Designing a minibinder against a MarR family regulator

A surface of short strands and loops poses a mixed chemical problem: a binder must cover exposed nonpolar side chains while providing partners for the backbone groups and charges that it takes away from water. The target here was a DNA-binding transcriptional regulator of the MarR family from Bradyrhizobium, and the binder was a miniprotein of 65 residues. All structures and effects on binding came from computer prediction, and none was measured.

Target sequence: MPETAARDDVKGQELQLGLHGQRLGFRVRRLHHLLSQRVVEAFAPYGLRPGSLTMMVLISANPGYSQVELSRIGNLDKSAIVTIVDDLETRGLAIRGRSSSDRRRNSLFLTAQGEKLMKEMHQLAMATEQPLRDGLSPEEFDQLFELLEKARALVATAS

Starting binder sequence: MSKAAEELEAKVDRVLKANGADTPEISRRFMGYMQRIVKKASDSAIENIPDDRVDVLYQEWKADQ

The predicted pose of the binder on its target:
């Protein structure tokens, strides 16, 4: 097989990717960028800070954990988390159960409104992937899903 | 009593029993504390609090008594 330069079709014109076309990481980054643009557009009406859905998902999955604990477990930016959690609390989407004078150590829970909004935004995020489900067979989609997770795990454990 | 409230009470009872602290007075006081902690939390959040997490909160509460 002669080496074929990977190409990207933009408005019916072929774009040369050169050596980057051989890199799986570059292809993943391009797909991620396209999907991220769809998510940004889908979430725009909510006016929430970036990372708010992720934070609500983490709080929902780990009720009673503090923002310090969630930050450590999720390897998240501590300053961004403070701002996000404050915003969620102000909007009535999350609460700090006061178990400590240090607010960053208080237990976090979603309110009923927060659970509802999190689930709605999750469904919108899932819907942004519909072109993949429409264009791939169910078997291809499932295999892609499994291979992406396997690849993540291989890289995460390759010290 | 709601399902969430019943589950919280059951978690509190299990944690207190495991700590040898399941007297009526401690049960009432710690349950009151937990009810304040989860005030306005969703039913799903309350139902899903792990017993290990309730135990951490009990140890913190006990240390402050």
């Amino acid at each position: 097989m002669p080496e074929t330069a990977a190409r990207d079709d933009v408005k019916g014109q072929e774009l040369q990717l050169g050596l980057h076309g051989q890199r799986l990481g570059f292809r993943v980054r391009r797909l991620h960028h396209l999907l991220s643009q769809r998510v940004v557009e889908a979430f725009a009406p909510y006016g929430l800070r970036p990372g708010s859905l992720t934070m609500m998902v983490l709080i929902s999955a780990n009720p009673g954990y503090s923002q310090v604990e969630l930050s450590r477990i999720g390897n998240l930016d501590k300053s961004a988390i403070v701002t996000i959690v404050d915003d969620l609390e102000t909007r009535g989407l999350a609460i700090r159960g006061r178990s400590s004078s240090d607010r960053r150590r208080n237990s976090l829970f979603l309110t009923a409104q927060g659970e509802k909004l999190m689930k709605e935004m999750h469904q919108l995020a899932m819907a942004t992937e519909q072109p993949l489900r429409d264009g791939l067979s169910p078997e291809e989609f499932d295999q892609l899903f499994e291979l992406l997770e396997k690849a993540r795990a291989l890289v995460a454990t390759a010290s | 009593m709601s399902k969430a409230a019943e589950e919280l009470e059951a978690k509190v009872d299990r944690v207190l029993k495991a700590n040898g602290a399941d007297t009526p007075e401690i049960s009432r006081r710690f349950m009151g504390y937990m009810q304040r902690i989860v005030k306005k939390a969703s039913d799903s959040a309350i139902e899903n609090i792990p017993d290990d997490r309730v135990d951490v909160l009990y140890q913190e509460w006990k240390a402050d008594q």

In the starting model, binder residues I37, V38, A41, A45 and I49 gathered around the target's F109, a strand residue, with I37 also reaching target G97, R98 and S99. Binder S42 made a backbone-to-backbone hydrogen bond with target L110, lay against T111 and A112, and hydrogen-bonded to E115. Binder R53 met the target's G64, Y65 and E69. Substitutions were always made in the binder. Each mutant was built from and compared with the reference, the most favorable design up to that point, and replaced it only if predicted to bind better.

The first mutant changed A to L at position 45, in the binder's third helix, where alanine rested against target F109. Predicted binding strength shrank sharply. The model could no longer place the binder reliably, which suggested that leucine needed more room than this spot offered.

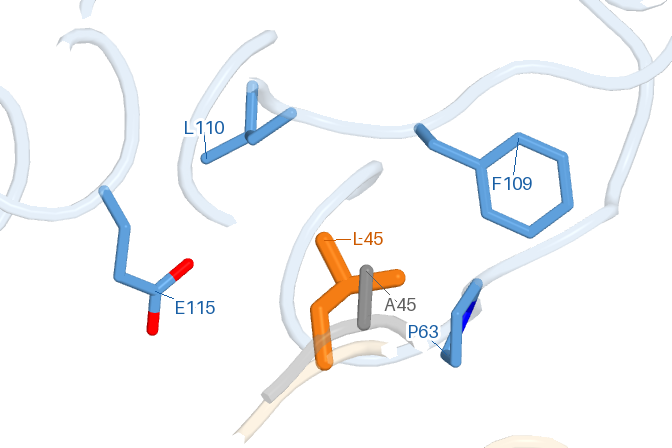
A to L at position 45 near target F109 and P63, with the old side chain gray, the new one orange and target residues blue. Only one of the repeated predictions is pictured each time, with dashes for its possible hydrogen bonds; the text follows the consensus of the predictions, so the two can differ.

The next substitution was R to D at position 53, in the fourth helix. Arginine had lain against target G64 and Y65, hydrogen-bonded to the G64 backbone and formed a salt bridge with E69. The mutant was predicted to engage the target far less tightly than the reference. No dependable complex emerged, plausibly because a short acid could neither span the same surface nor pair with a glutamate.

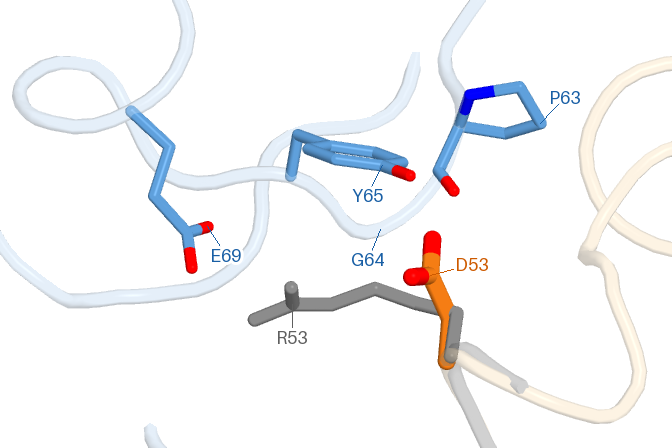
R to D at position 53, overlaid on the earlier design's pose, with target G64, Y65 and E69.

Another mutant replaced the alanine beside target F109, with A to V at position 45. The computed verdict was greatly reduced binding. The binder's placement was again uncertain. Valine is only modestly larger, but it branches close to the backbone and suits helices less well, and either property could have mattered.

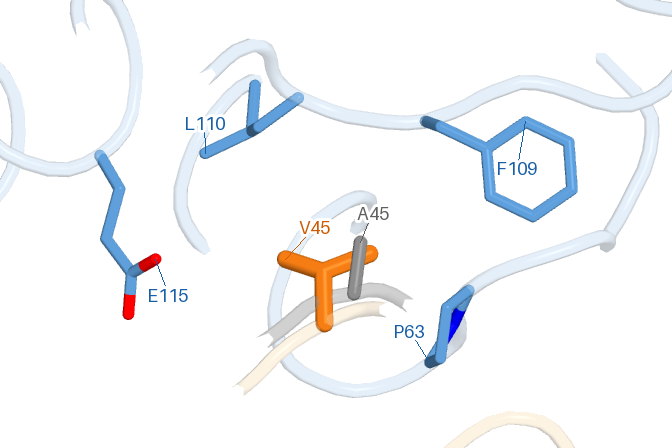
A to V at position 45, beside target F109 and P63.

A to Y at position 45 exchanged the same methyl contact with target F109 for an aromatic ring. This was a large predicted loss for binding, with no trustworthy docked arrangement. Aromatic rings can stack favorably, but all three larger residues had fared badly here, pointing to a shortage of space.

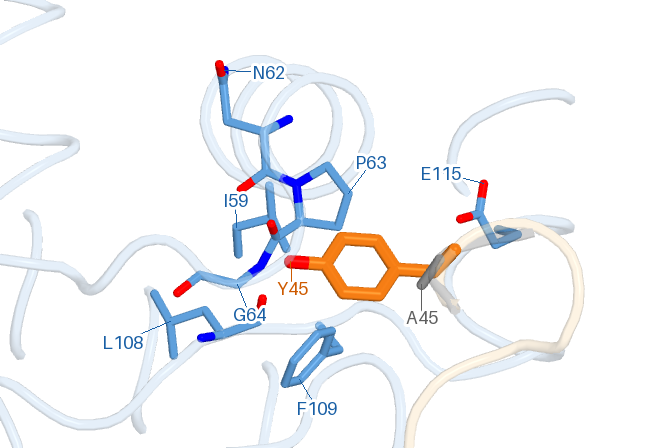
A to Y at position 45, overlaid on the earlier design's pose, with target P63, G64 and F109.

In the binder loop between the second and third helices, another alanine touched target F109. Binding was evaluated for A to L at position 41, which hurt it in the prediction. Leucine reached both I95 and F109 of the target, and binder K40 gained contact with target T111 and a backbone hydrogen bond with A112. However, binder I37 left target R98 and S99, and binder V38 left F109. The added bulk seemed to have shifted the binder at its neighbors' expense.

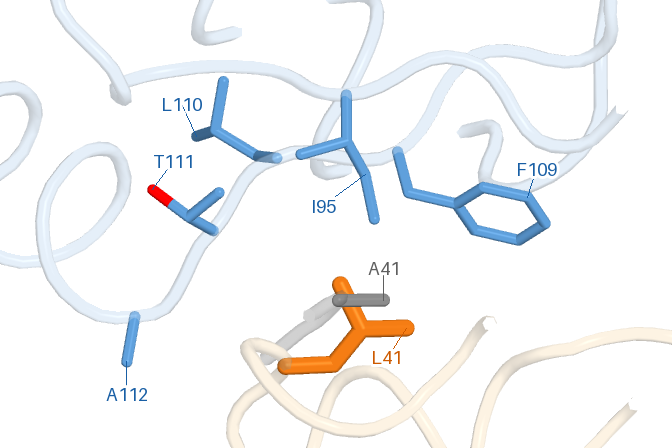
A to L at position 41, with target I95, F109 and T111.

K to L at position 40 altered a loop residue that only grazed target I95, L110 and T111. The mutant was a far weaker predicted binder than the reference. Leucine remained marginal, now also brushing target A112. Binder Y33 gained a hydrogen bond to the target's R98 backbone, but binder I37 lost target S99, and binder S42 lost both its contact and its hydrogen bond with target E115. The cost probably arose from this disturbance of the neighbors.

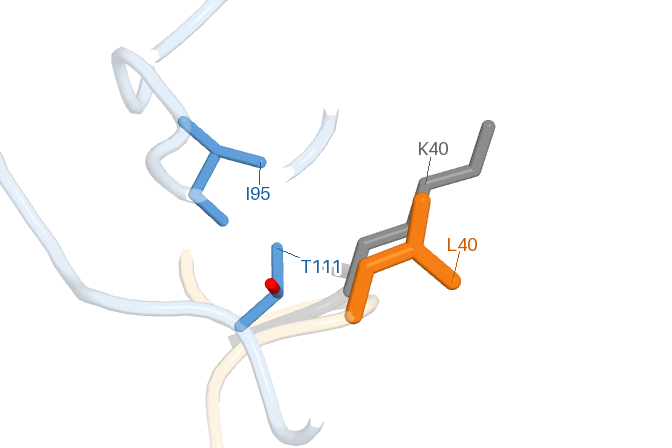
K to L at position 40, near target I95 and T111.

With R to N at position 53, a neutral amide replaced the arginine that spanned target G64, Y65 and E69. Modelled binding strength fell. Asparagine kept contact with target Y65 and hydrogen-bonded to the backbone of P63, but this apparently did not repay the loss of G64 and the salt bridge.

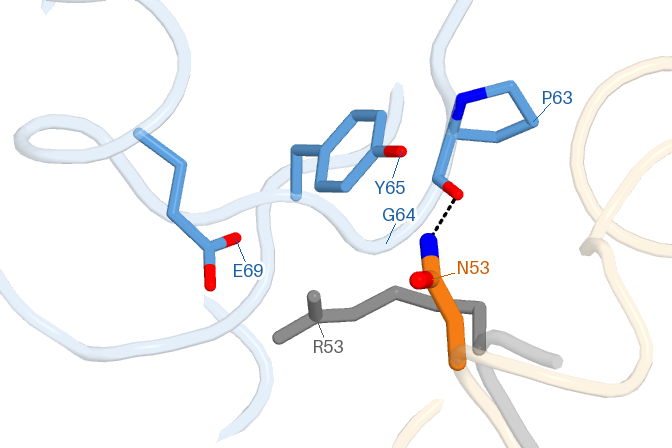
R to N at position 53, with target P63, G64, Y65 and E69.

A to S at position 41 added a hydroxyl to the small side chain facing target F109. This binder was expected to engage the target much less tightly than the reference. Serine still touched F109, so the contacts did not explain the drop. One possibility was the cost of burying a polar group without a partner.

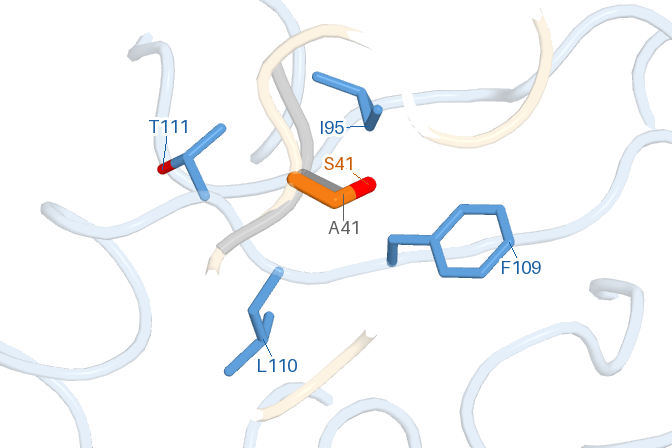
A to S at position 41, with target I95 and F109.

R to A at position 53 removed most of the side chain that met target G64, Y65 and E69. The predicted verdict was severely reduced binding, and the model settled on no convincing complex. Since alanine brings no repelling charge, the arginine's own interactions were probably important.

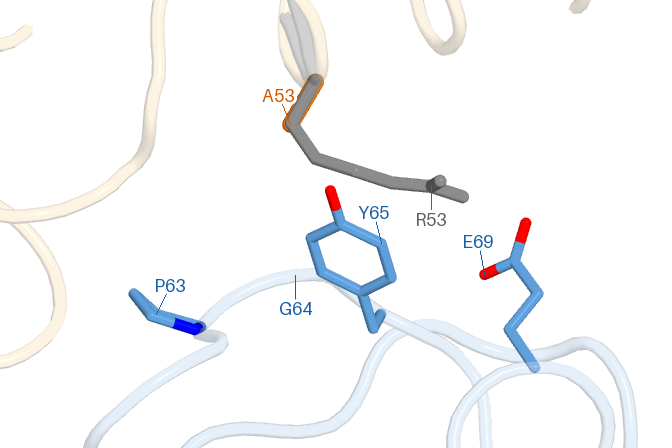
R to A at position 53, overlaid on the earlier design's pose, with target G64, Y65 and E69.

S to L at position 44 changed a third-helix residue that made only slight contact with target E115. It was a predicted gain for binding, and the mutant became the reference. Leucine now lay against E115. A glutamate has nonpolar carbons behind its charged tip, and leucine may have covered these while also favoring the binder's helix.

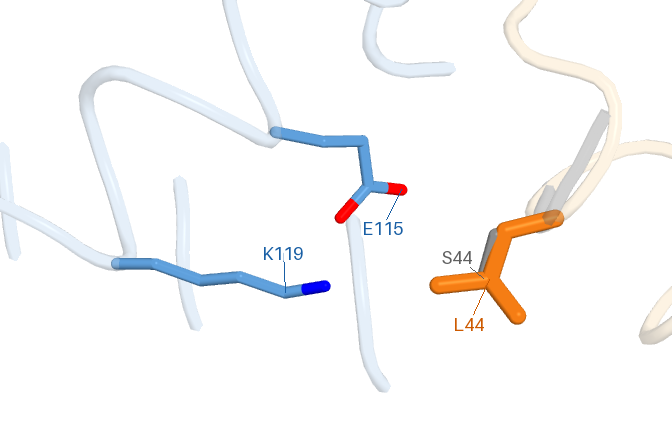
S to L at position 44, with target E115 and K119.

With L44 carried forward, R to K at position 53 varied the residue touching target G64, Y65 and E69 while keeping its charge. In the computed evaluation, this hurt binding. Lysine retained Y65 and the E69 salt bridge but lost G64, including the backbone hydrogen bond. Charge alone seemed insufficient to reproduce the arginine's contribution.

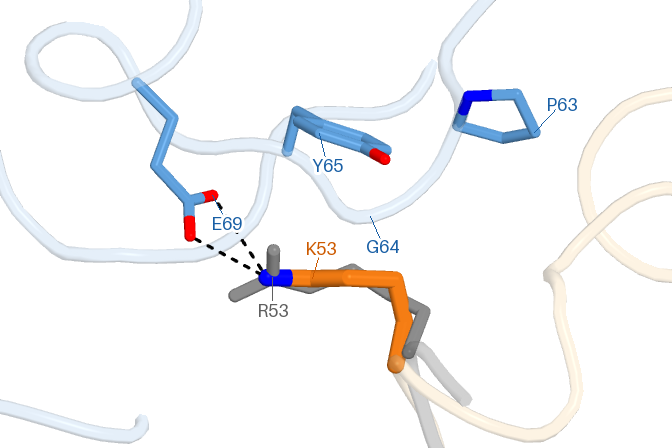
R to K at position 53, beside target G64, Y65 and E69.

K to D at position 39 reversed the charge of a loop residue that skimmed target I95. The mutant was a stronger predicted binder and took over as the reference. Aspartate was just as peripheral, so direct contacts offered no explanation. An effect on loop shape or on longer-range electrostatics was conceivable.

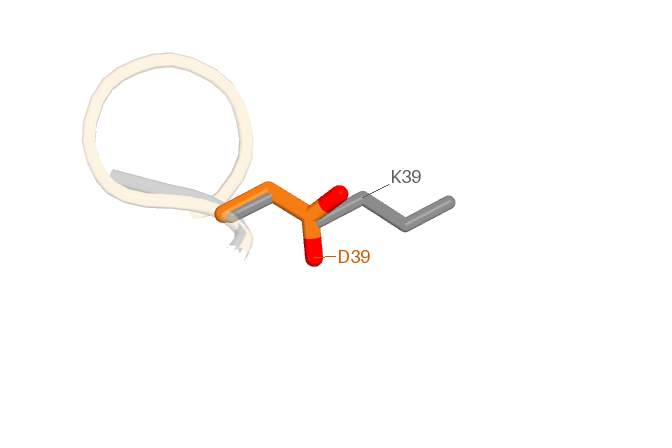
K to D at position 39, with no target residue near enough to be drawn.

The reference now carried D39 and L44. Its R53 still touched target G64 and Y65 and paired with E69, though without the backbone hydrogen bond. For R to I at position 53, predicted binding strength declined. Isoleucine preserved the G64 and Y65 contacts but could not form the salt bridge, the likely source of the loss.

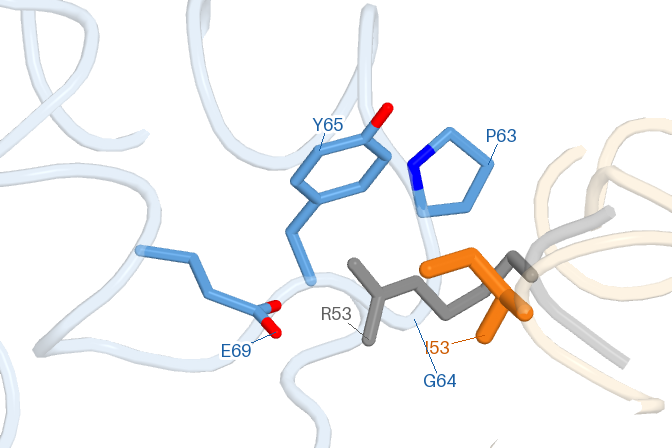
R to I at position 53, with target G64, Y65 and E69.

D to E at position 39 lengthened the acid at the fringe of target I95 by one carbon. The mutant was modelled as engaging the target less tightly than the reference. Glutamate also hardly reached I95, while binder Y33 lost its contact with target S99. As both acids carry the same charge, aspartate's advantage may have involved its shorter shape in the loop.

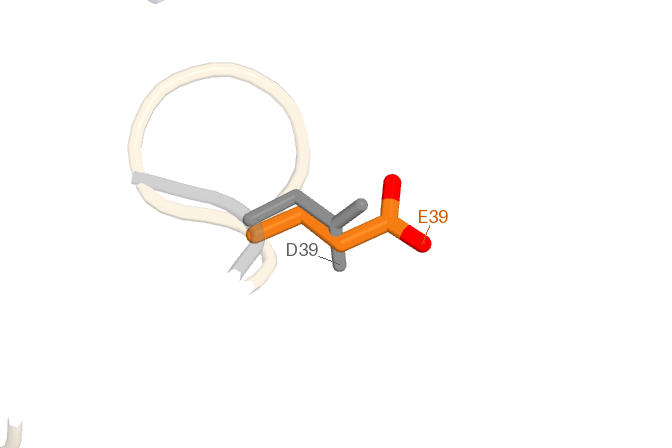
D to E at position 39, where no target residue lies close enough to appear.

One mutant combined Y to L at position 33, S to G at position 42 and R to H at position 53. In the reference, Y33 of the second helix touched target S99, S42 hydrogen-bonded to target L110 and E115, and R53 met target G64, Y65 and E69. The computed verdict was much poorer binding, with no reliable placement. Three separate contact regions had changed together, so no single substitution could be blamed.

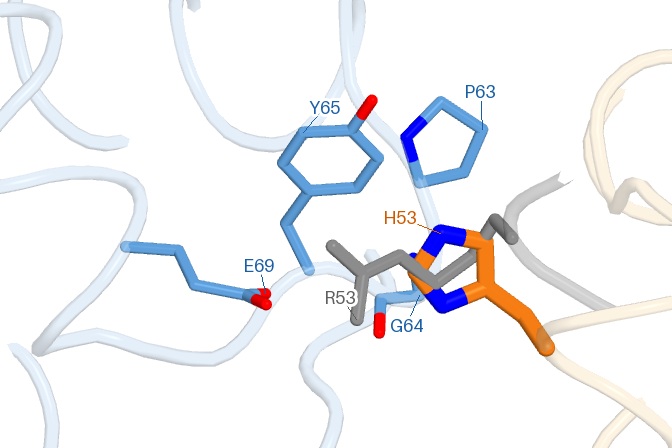
R to H at position 53, one of this mutant's substitutions, with target G64, Y65 and E69.

Y to W at position 33 enlarged the ring lying against target S99. This was a predicted loss for binding. Tryptophan touched target R98 instead, binder R36 hydrogen-bonded to the target's R96 backbone, and binder K40 met target I95. Meanwhile, binder I37 lost target R98 and S99, and binder V38 lost F109. The larger ring appeared to trade established contacts for less useful ones.

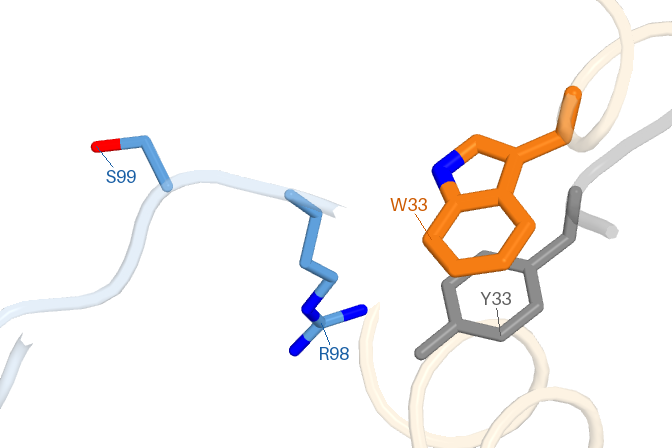
Y to W at position 33, with target R98 and S99.

A to L at position 41, the alanine facing target F109, was then evaluated in the presence of D39 and L44. It hurt predicted binding badly. As before, leucine reached target I95 and F109, and binder K40 gained target T111 and A112. Binder I37 again lost target R98 and S99, and binder Y33 lost S99. The recurring shift supported the inference that bulk here displaced the second helix.

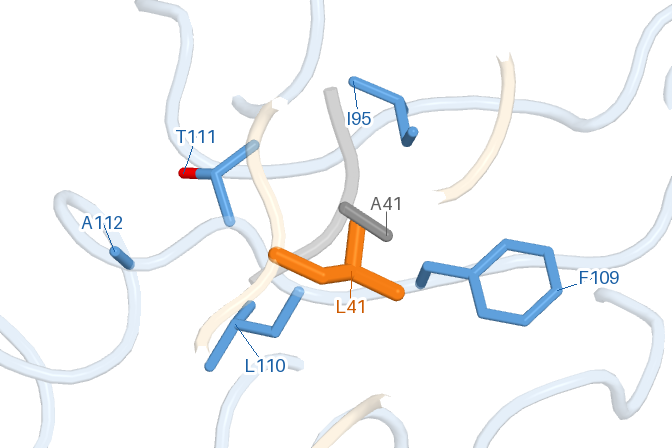
A to L at position 41 in the binder carrying D39 and L44, with target I95, F109 and T111.

A to Y at position 41 put a ring where the methyl group had met target F109. The mutant was a far weaker predicted binder than the reference, and its position on the target was unresolved. Together with leucine and serine, this suggested that the position needed a side chain both small and nonpolar.

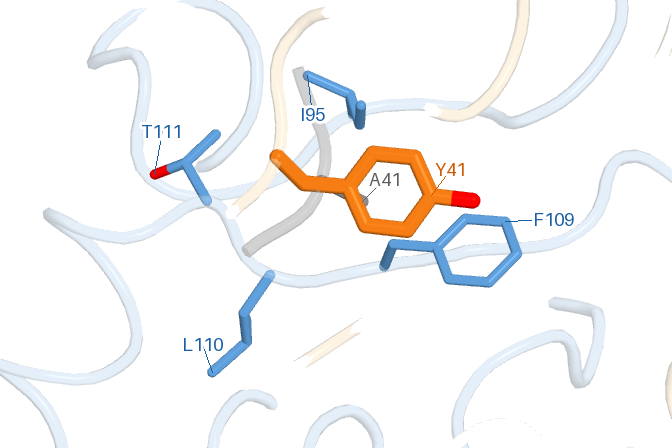
A to Y at position 41, with target I95, F109 and L110.

Another mutant combined L to Y at position 44, R to K at position 53 and E to K at position 60. L44 had rested against target E115, R53 had met target G64, Y65 and E69, and E60, in the fourth helix, had lacked a consistent partner. Predicted binding strength grew, and all three substitutions were kept. Y44 stayed against E115, K53 held G64, Y65 and the E69 salt bridge, and K60 touched and hydrogen-bonded to target S99. Binder A41 gained target I95, while binder Y33 lost S99. The new bond from K60 was a plausible contributor, but the credit could not be divided, and lysine at position 53 had been unfavorable when introduced alone.

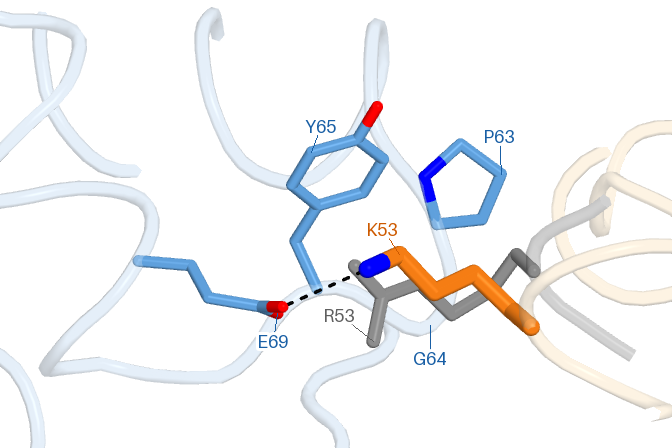
R to K at position 53, made alongside substitutions at positions 44 and 60, with target G64, Y65 and E69.

That mutant was the best design overall. It differed from the start by D39, Y44, K53 and K60, had a confidently modelled interface, and was predicted to bind far better than the starting binder.

Final binder sequence: MSKAAEELEAKVDRVLKANGADTPEISRRFMGYMQRIVDKASDYAIENIPDDKVDVLYQKWKADQ

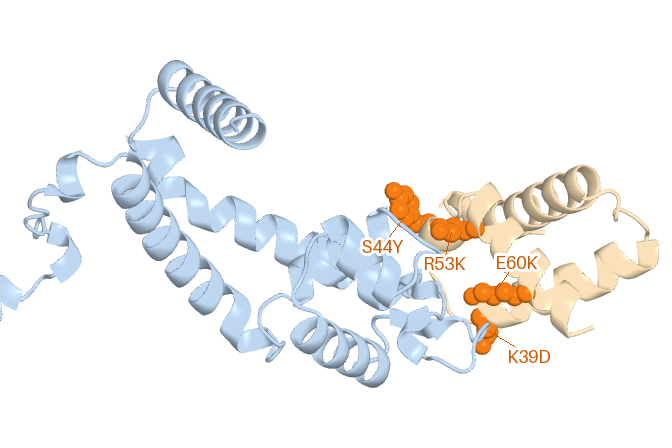
The whole final complex, with the target pale blue, the binder pale orange and side chains differing from the start as orange spheres.

The predictions favored a close nonpolar fit around target F109, supplied by binder I37, V38, A41, A45 and I49. Alanine was preferred to everything tried at positions 41 and 45. Binder S42 kept its hydrogen bonds to target L110 and E115 in the final model, although it was never varied alone. Beside it, position 44 accommodated a large side chain against E115, with leucine predicted to improve on serine and tyrosine present in the best combination.

At target G64, Y65 and E69, the predictions favored a long, positively charged residue at binder position 53: arginine among single substitutions, with lysine succeeding only in combination. They also favored aspartate at position 39, and K60 near target S99 as part of that same combination. The changes they disfavored were added bulk at positions 41 and 45, serine at 41, an acidic or neutral residue at 53, leucine at 40 and tryptophan at 33. Around this site, gaining a new contact was repeatedly a poor trade when established ones were lost.